# Substitutions in a minibinder against a DUF1330 protein

The target is a DUF1330 domain-containing protein from Alphaproteobacteria.

Target sequence: MDGGEQQNIVWSREGWGAFKALPKDTPLHMINLIRLREQAAYPADHPKHGKGLSGWDAYRAYGTESAPIFTRVGGRQVWLGRPDLVLIGPASEQWDIAFIAEYPNADAFIEMQRDPAYQQAALNRTAAVRDSRLIRSEPLAAGGGFGMPDG

Starting binder: MPYDFDNLTPEDREPYFVQVYQKIQVAIIQDDDDDEDFDEAQDIYERLLEAARTGDTEAAQRLYERMQRLKDRLSQ

Computed backbone of the complex, before any changes:
């Protein structure tokens, strides 16, 4: 009963274990829902601490700094949206950014996580994000109707 | 040690704890064989968040030191 205090910024051991148990040789789509802080929360020993940066400023920095690594591992943003309204969901639920990132396989995602330059970029994400979802999904052929693809 | 936990609000402590925990997660991912270190890191992190929420600065200091030792061990 601590949902108001819960922050889903980084993954858990259970989530990481489940990720490793899924197929590693197939493409994956990472569905991102991001809720930004109003003000970025950099730790006191970070150069951007105390600079008055917004969550948007910090997330933009994350995007810029991570882009070379994301591209190098074969990542591609295949969908981007600005959520205007959660039409069905808890009354307090709000998202500021939604996107889908495609990776050629799970090893590509892991390689990005292990890259020291990405790790530096990701400090900006940690400072920017109040809450998030990161959902691994299997790419399927769209256009066949709701539910299962046919085409 | 540049941090004075007694003078930081819980909100000021949390970003630092998340950052340190995230660095530990990355180190453990590079060595898939050490679930005990991941369990330890996650337990320390969860207890740090509770100590920050309740203002238990003595517990927070002990847990922070333990997390730093874990990070240092994994960073060899």
């Amino acid at each position: 009963m601590d949902g108001g205090e819960q922050q889903n910024i980084v993954w858990s051991r259970e989530g990481w274990g489940a990720f490793k148990a899924l197929p590693k040789d197939t493409p994956l789509h990472m569905i991102n829902l991001i809720r930004l802080r109003e003000q970025a929360a950099y730790p006191a020993d970070h150069p951007k601490h105390g600079k008055g940066l917004s969550g948007w400023d910090a997330y933009r920095a994350y995007g810029t700094e991570s882009a070379p690594i994301f591209t190098r591992v074969g990542g591609r943003q295949v969908w981007l949206g600005r959520p205007d309204l959660v039409l069905i969901g808890p009354a307090s639920e709000q998202w500021d950014i939604a996107f889908i990132a495609e990776y050629p396989n799970a090893d590509a995602f892991i390689e990005m996580q292990r890259d020291p330059a990405y790790q530096q970029a990701a400090l900006n994400r940690t400072a920017a994000v109040r809450d998030s979802r990161l959902i691994r999904s299997e790419p399927l052929a769209a256009g066949g109707g709701f539910g299962m693809p046919d085409g | 040690m540049p941090y004075d936990f007694d003078n930081l609000t819980p909100e000021d402590r949390e970003p630092y704890f998340v950052q340190v925990y995230q660095k530990i997660q990355v180190a453990i991912i590079q060595d898939d064989d050490d679930d005990e270190d991941f369990d330890e890191a996650q337990d320390i992190y969860e207890r740090l968040l509770e100590a920050a929420r309740t203002g238990d600065t003595e517990a927070a200091q002990r847990l922070y030191e333990r997390m730093q030792r874990l990070k240092d061990r994994l960073s060899q």

All structures were computed, and every effect on binding is a judgment from a model's assessment of the interface, not a measurement.

## Q30R

Q30, in the binder's first helix, rested against target R114 and hydrogen-bonded to its backbone. Arginine was predicted to leave binding about where it was in the starting design, the initial reference. It kept the packing without the hydrogen bond, suggesting that this bond was dispensable.

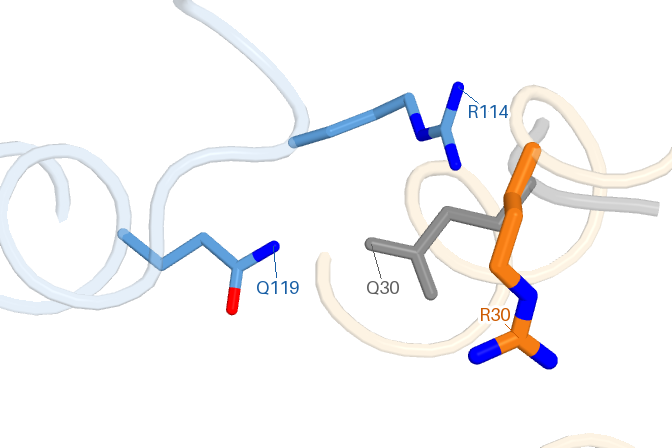
Q30R near target R114 and Q119, with the old side chain gray, the new one orange and target residues blue. Here and below, any dashes link polar atoms that lie close in one sampled model; a bond that most other predictions lack is treated as absent in the text.

## Q19M

Binder Q19, also in the first helix, lay against target P43 and L123. Predicted binding hardly changed. Methionine touched the same nonpolar pair, probably because it has a similar reach.

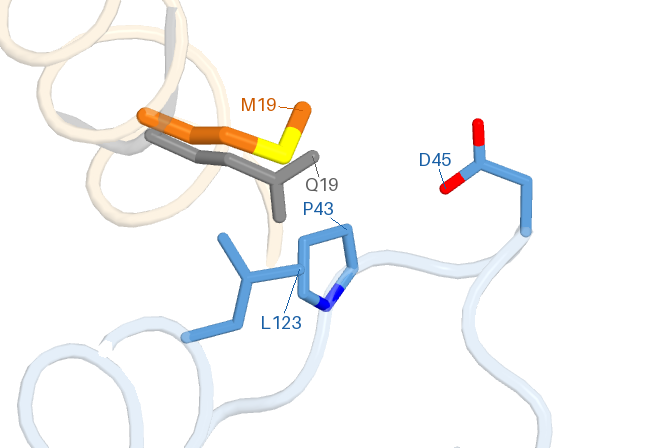
Q19M with target P43, D45 and L123.

## E14Q+Y16L

Early in that helix, binder E14 hydrogen-bonded to target Q7, and binder Y16 leaned on target P43 and D45. No appreciable effect on binding was predicted. The mutant could not be placed reliably, leaving no contacts to interpret.

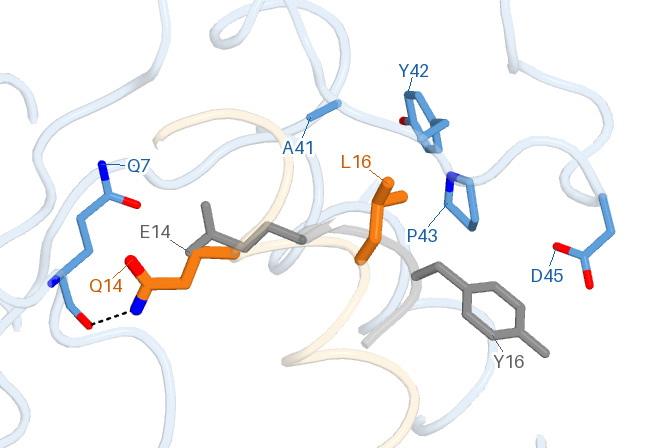
E14Q+Y16L with target Q7, A41, P43 and D45.

## E14W+D35F+R53E

Binder E14 bonded to target Q7; in the second helix, D35 grazed target R13 and K20, while R53 had no lasting partner. This mutant was predicted to bind much like the reference. The binder shifted, and only the tryptophan among the new residues engaged the target, at I9, R37 and A41. Contacts lost elsewhere may have offset that added surface.

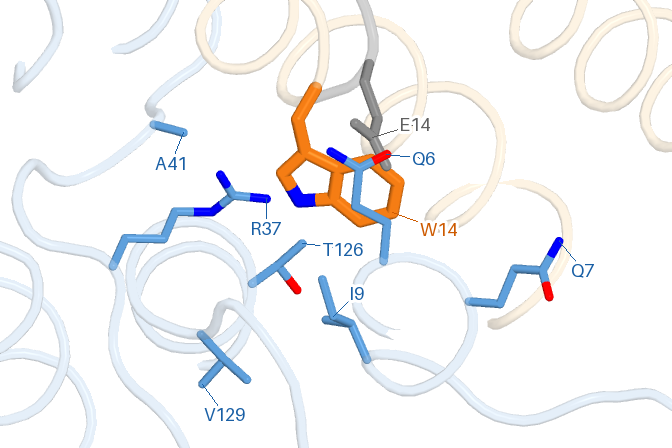
E14W with target I9, R37 and A41.

## Q22M+D39E+Q42M

Binder Q22 touched target V10 and hydrogen-bonded to T126. In the binder's second helix, D39 formed a salt bridge with target R13, and Q42 bonded to target E14 and the R13 backbone. The predicted effect on binding was negligible. In a shifted pose, binder M22 met target A122, L123 and T126, E39 kept the bridge, and M42 disengaged. New packing perhaps compensated for lost hydrogen bonds.

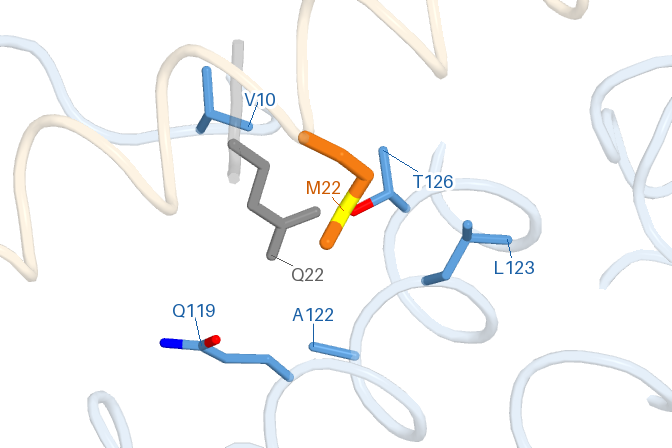
Q22M with target V10, A122, L123 and T126.

## V18G+F38I

Binder V18 sat against target T126, and binder F38 covered target S12, R13 and W16. Together the substitutions were predicted to impair binding. No dependable pose emerged, so the cause is uncertain, though both remove nonpolar surface and glycine tends to destabilize helices.

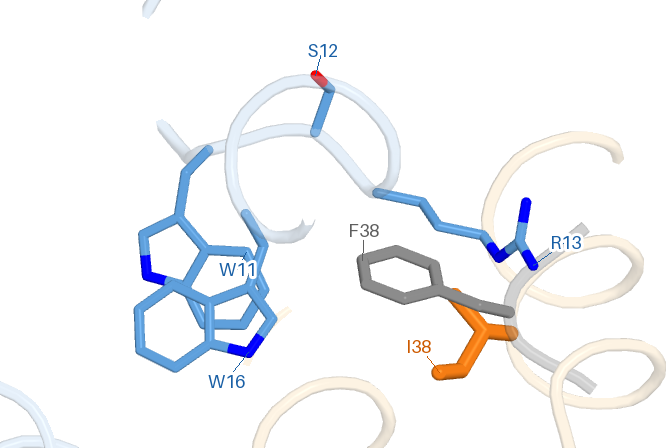
F38I with target W11, S12, R13 and W16.

## D32E+D35E

Binder D32 made no persistent contact, and D35 only brushed target R13 and K20. Lengthening both acids was predicted to make little difference to binding. The charges were preserved, but the pose was too uncertain to interpret.

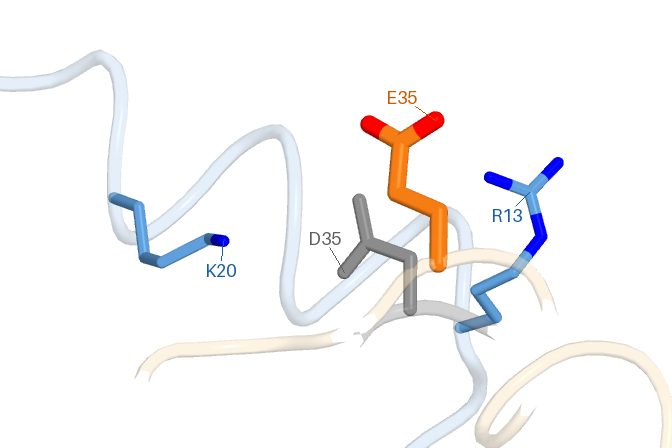
D35E with target R13 and K20.

## V26N

V26, in the binder's first helix, lay against target Q119. Asparagine was predicted to improve binding greatly, and this mutant became the reference. It still touched Q119, while binder I29 reached target Q113, binder D32 formed a salt bridge with target R114, and binder Q42 met target S12. An amide may suit the neighboring glutamine better than valine does, helping the surrounding interface settle.

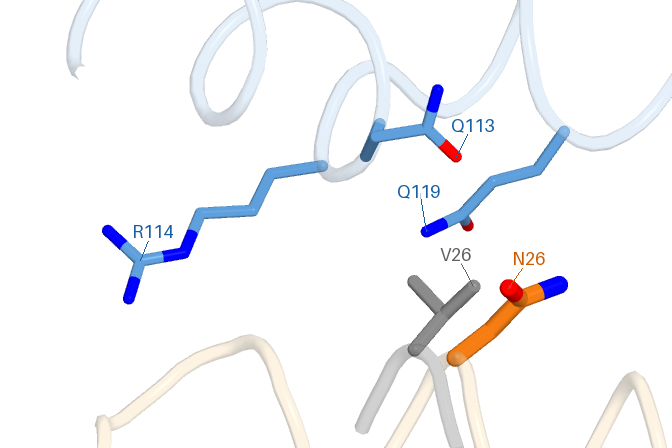
V26N with target Q113, R114 and Q119.

## L8F+Y16Q+Q22A

Binder L8 lay in a loop without a regular target partner, Y16 touched target P43, and Q22 contacted target V10 and T126. Binding was predicted to stay roughly level. Binder F8 remained unengaged, Q16 still met P43, and A22 lost the hydrogen bond to T126. Neither the tyrosine ring nor that bond appeared essential.

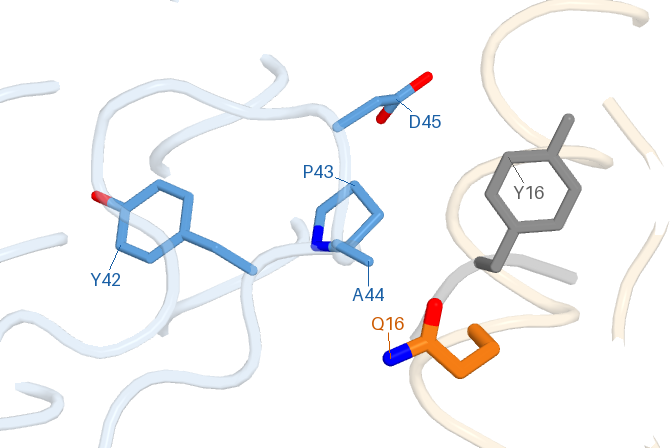
Y16Q with target Y42, P43, A44 and D45.

## V18L+Q19M

Binder V18 touched target I9 and T126; binder Q19 touched target P43, L123 and T126 and bonded to the L123 backbone. The pair was predicted to improve binding and was carried forward. Leucine additionally reached target V10, while methionine kept only P43. Elsewhere, binder D35 gained a salt bridge with target K20, and binder F38 met target W11. Leucine's longer nonpolar reach is a plausible contributor, since Q19M alone had been neutral, although in a different background.

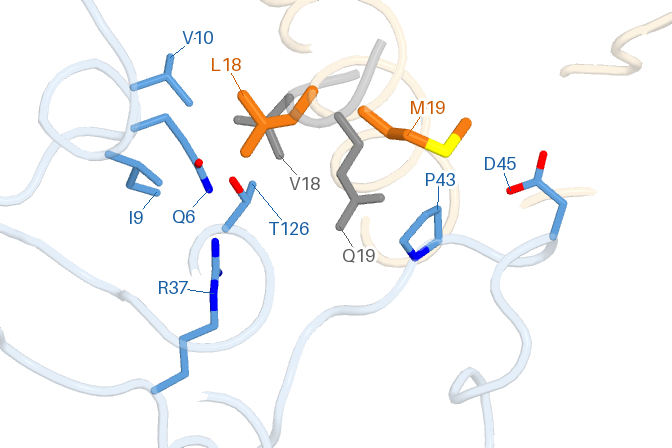
V18L+Q19M with target I9, V10, P43 and T126.

## Y21L+I29L+F38Y

Binder Y21 rested on target V10, I29 on target W16, Q113 and R114, and F38 on target W11, S12, R13 and W16. The combination was predicted to impair binding severely. Binder L21 kept V10, but L29 traded side-chain contact with R114 for W11, and Y38 left W16 while bonding to the target backbone. Binder D32 also lost its bridge to R114. This region may be sensitive to side-chain shape, though no substitution was isolated.

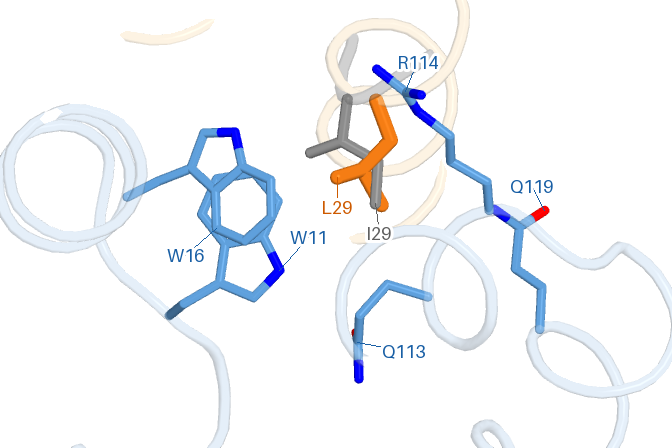
I29L with target W11, W16, Q113 and R114.

## D31S+F38M

Binder D31 skimmed target R114, while F38 spanned target W11, S12, R13 and W16. This mutant was predicted to impair binding, though with some doubt. Serine stayed peripheral, and methionine retained only R13, suggesting that a flexible chain covers this patch less well than a flat ring.

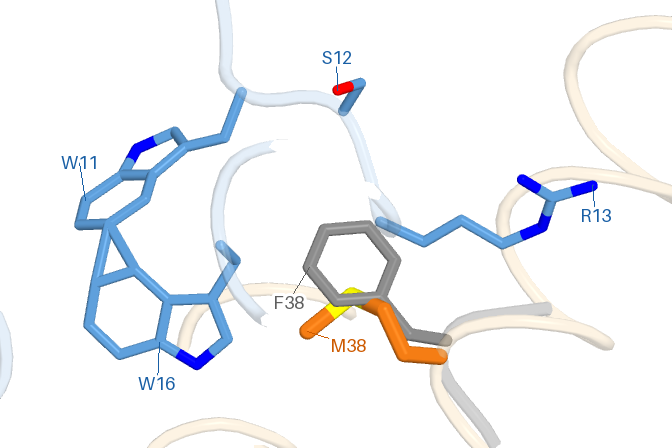
F38M with target W11, S12, R13 and W16.

## M1G+Q25N

The binder's terminal M1 had no stable contact; Q25 lay across target V10 and W11 and bonded to the W11 backbone. The substitutions were predicted to impair binding sharply. Glycine stayed unengaged, asparagine scarcely reached W11, and binder F38 and D35 lost contacts too. Asparagine, short and polar, probably left this nonpolar patch poorly covered.

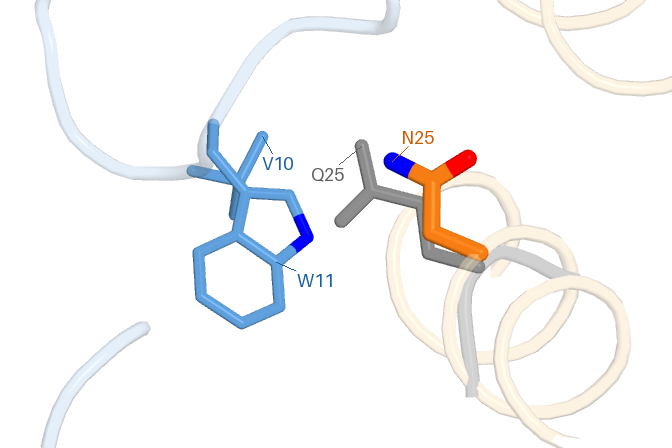
Q25N with target V10 and W11.

## D35Q+D39E+Q42N

Binder D35 and D39 formed salt bridges with target K20 and R13, respectively, and binder Q42 bonded to the R13 backbone. Changing all three was predicted to impair binding. Every new side chain contacted R13, but both bridges disappeared. Lost charge pairing may have mattered, although D39E had kept its bridge in an earlier mutant.

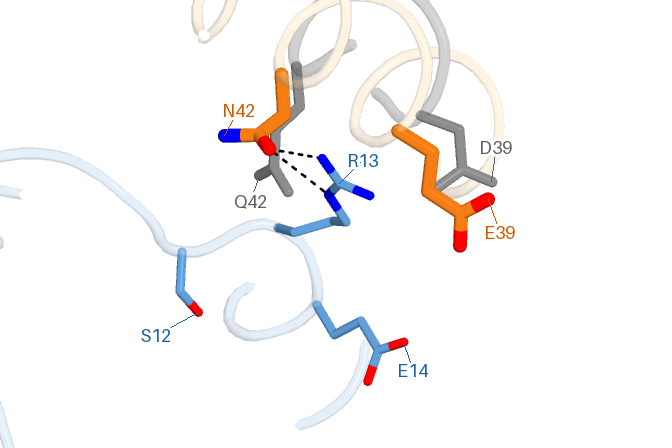
Q42N+D39E with target S12, R13 and E14.

## Q30Y+D35S

Binder Q30 touched target R114 and bonded to its backbone, while binder D35 paired with target K20. The pair was predicted to impair binding substantially. Tyrosine kept only the packing, serine lost the bridge, and binder F38 left target W16. Arginine had given up the same hydrogen bond harmlessly, so tyrosine's bulk or the missing acid seems likelier. Position 35 had tolerated phenylalanine, but before the K20 bridge formed.

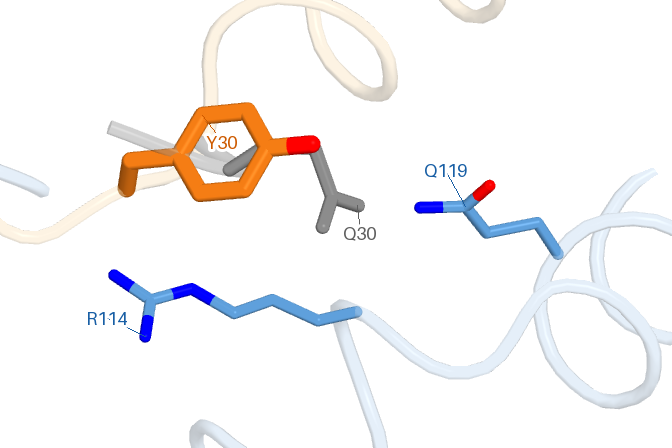
Q30Y with target R114 and Q119.

## Y16A+Q25I+Q61K

Binder Y16 touched target P43, Q25 contacted target V10 and W11, and Q61, in the third helix, had no consistent partner. These substitutions were predicted to improve binding, giving a new reference. Alanine largely withdrew, lysine stayed unengaged, and isoleucine covered V10 and W11 without glutamine's backbone hydrogen bond. Binder E14 gained a salt bridge with target R37, and binder M19 reached target L123 and T126. Nonpolar coverage at position 25 may have helped, but was not tested alone.

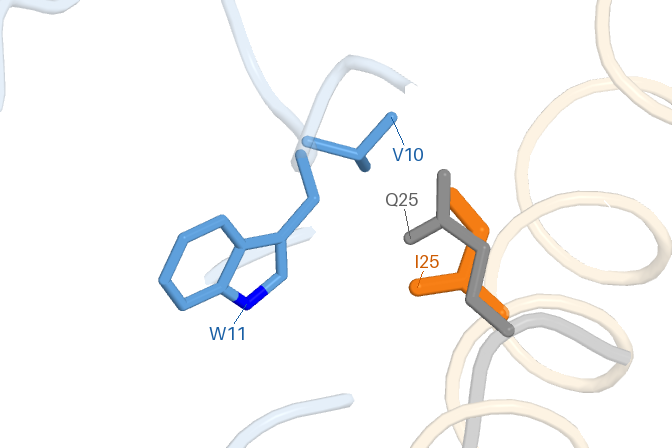
Q25I with target V10 and W11.

## M1D+P15A+I25Q

Binder M1 was unengaged, P15 sat against target A41, and I25 covered target V10 and W11. The mutant was predicted to impair binding. Aspartate found no partner, alanine made only glancing contacts, and binder M19 lost target L123 and T126. Glutamine recovered its bond to the W11 backbone, which apparently could not compensate for poorer packing.

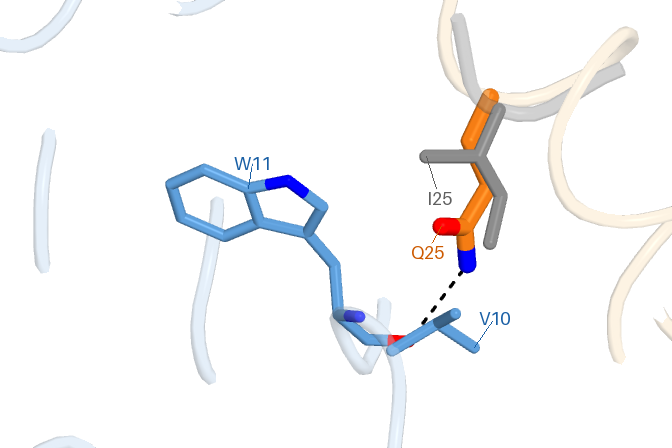
I25Q with target V10 and W11.

## P15E+I29Q+Q42E

Binder P15 touched target A41, I29 lay against target W11 and W16, and Q42 bonded to target E14 and the R13 backbone. Together the changes were predicted to impair binding heavily. Binder E15 kept A41, but Q29 lost both tryptophans and E42 lost the bond to target E14. Reduced hydrophobic contact and repulsion between acids are both plausible causes.

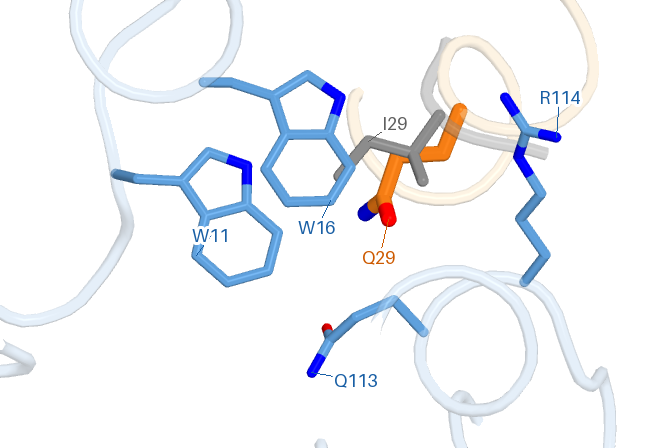
I29Q with target W11, W16, Q113 and R114.

## The resulting design and what the target favors

The best design carried Y16A+V18L+Q19M+Q25I+V26N+Q61K. It was predicted to bind far better than the start, with a confidently modelled interface.

Final binder: MPYDFDNLTPEDREPAFLMVYQKIINAIIQDDDDDEDFDEAQDIYERLLEAARTGDTEAAKRLYERMQRLKDRLSQ

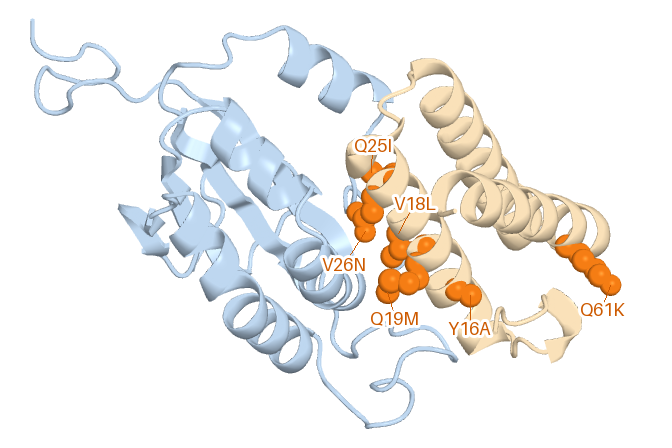
The final complex, with the target pale blue, the binder pale orange and side chains that differ from the start as orange spheres.

The predictions favor a largely nonpolar face on the binder's first helix: P15 against target A41, L18 against I9 and T126, M19 against P43 and L123, I25 against V10 and W11, and I29 against W11 and W16. From the second helix, they favor phenylalanine at position 38, spanning target W11, S12, R13 and W16.

Around this core, the clearest preference is for asparagine at binder position 26, beside target Q119, the only gain traced to a single substitution. The favored design also pairs binder acids with target bases: E14 with R37, D33 and D35 with K20, and D39 with R13. Binder positions 16 and 22 appeared tolerant.

The predictions argue against shortening binder residue 25, replacing I29 or F38, removing the acid at 35 once it pairs with target K20, or placing glycine at 18, tyrosine at 30 or an acid at 42. These cautions come from combined substitutions, so each remains an inference.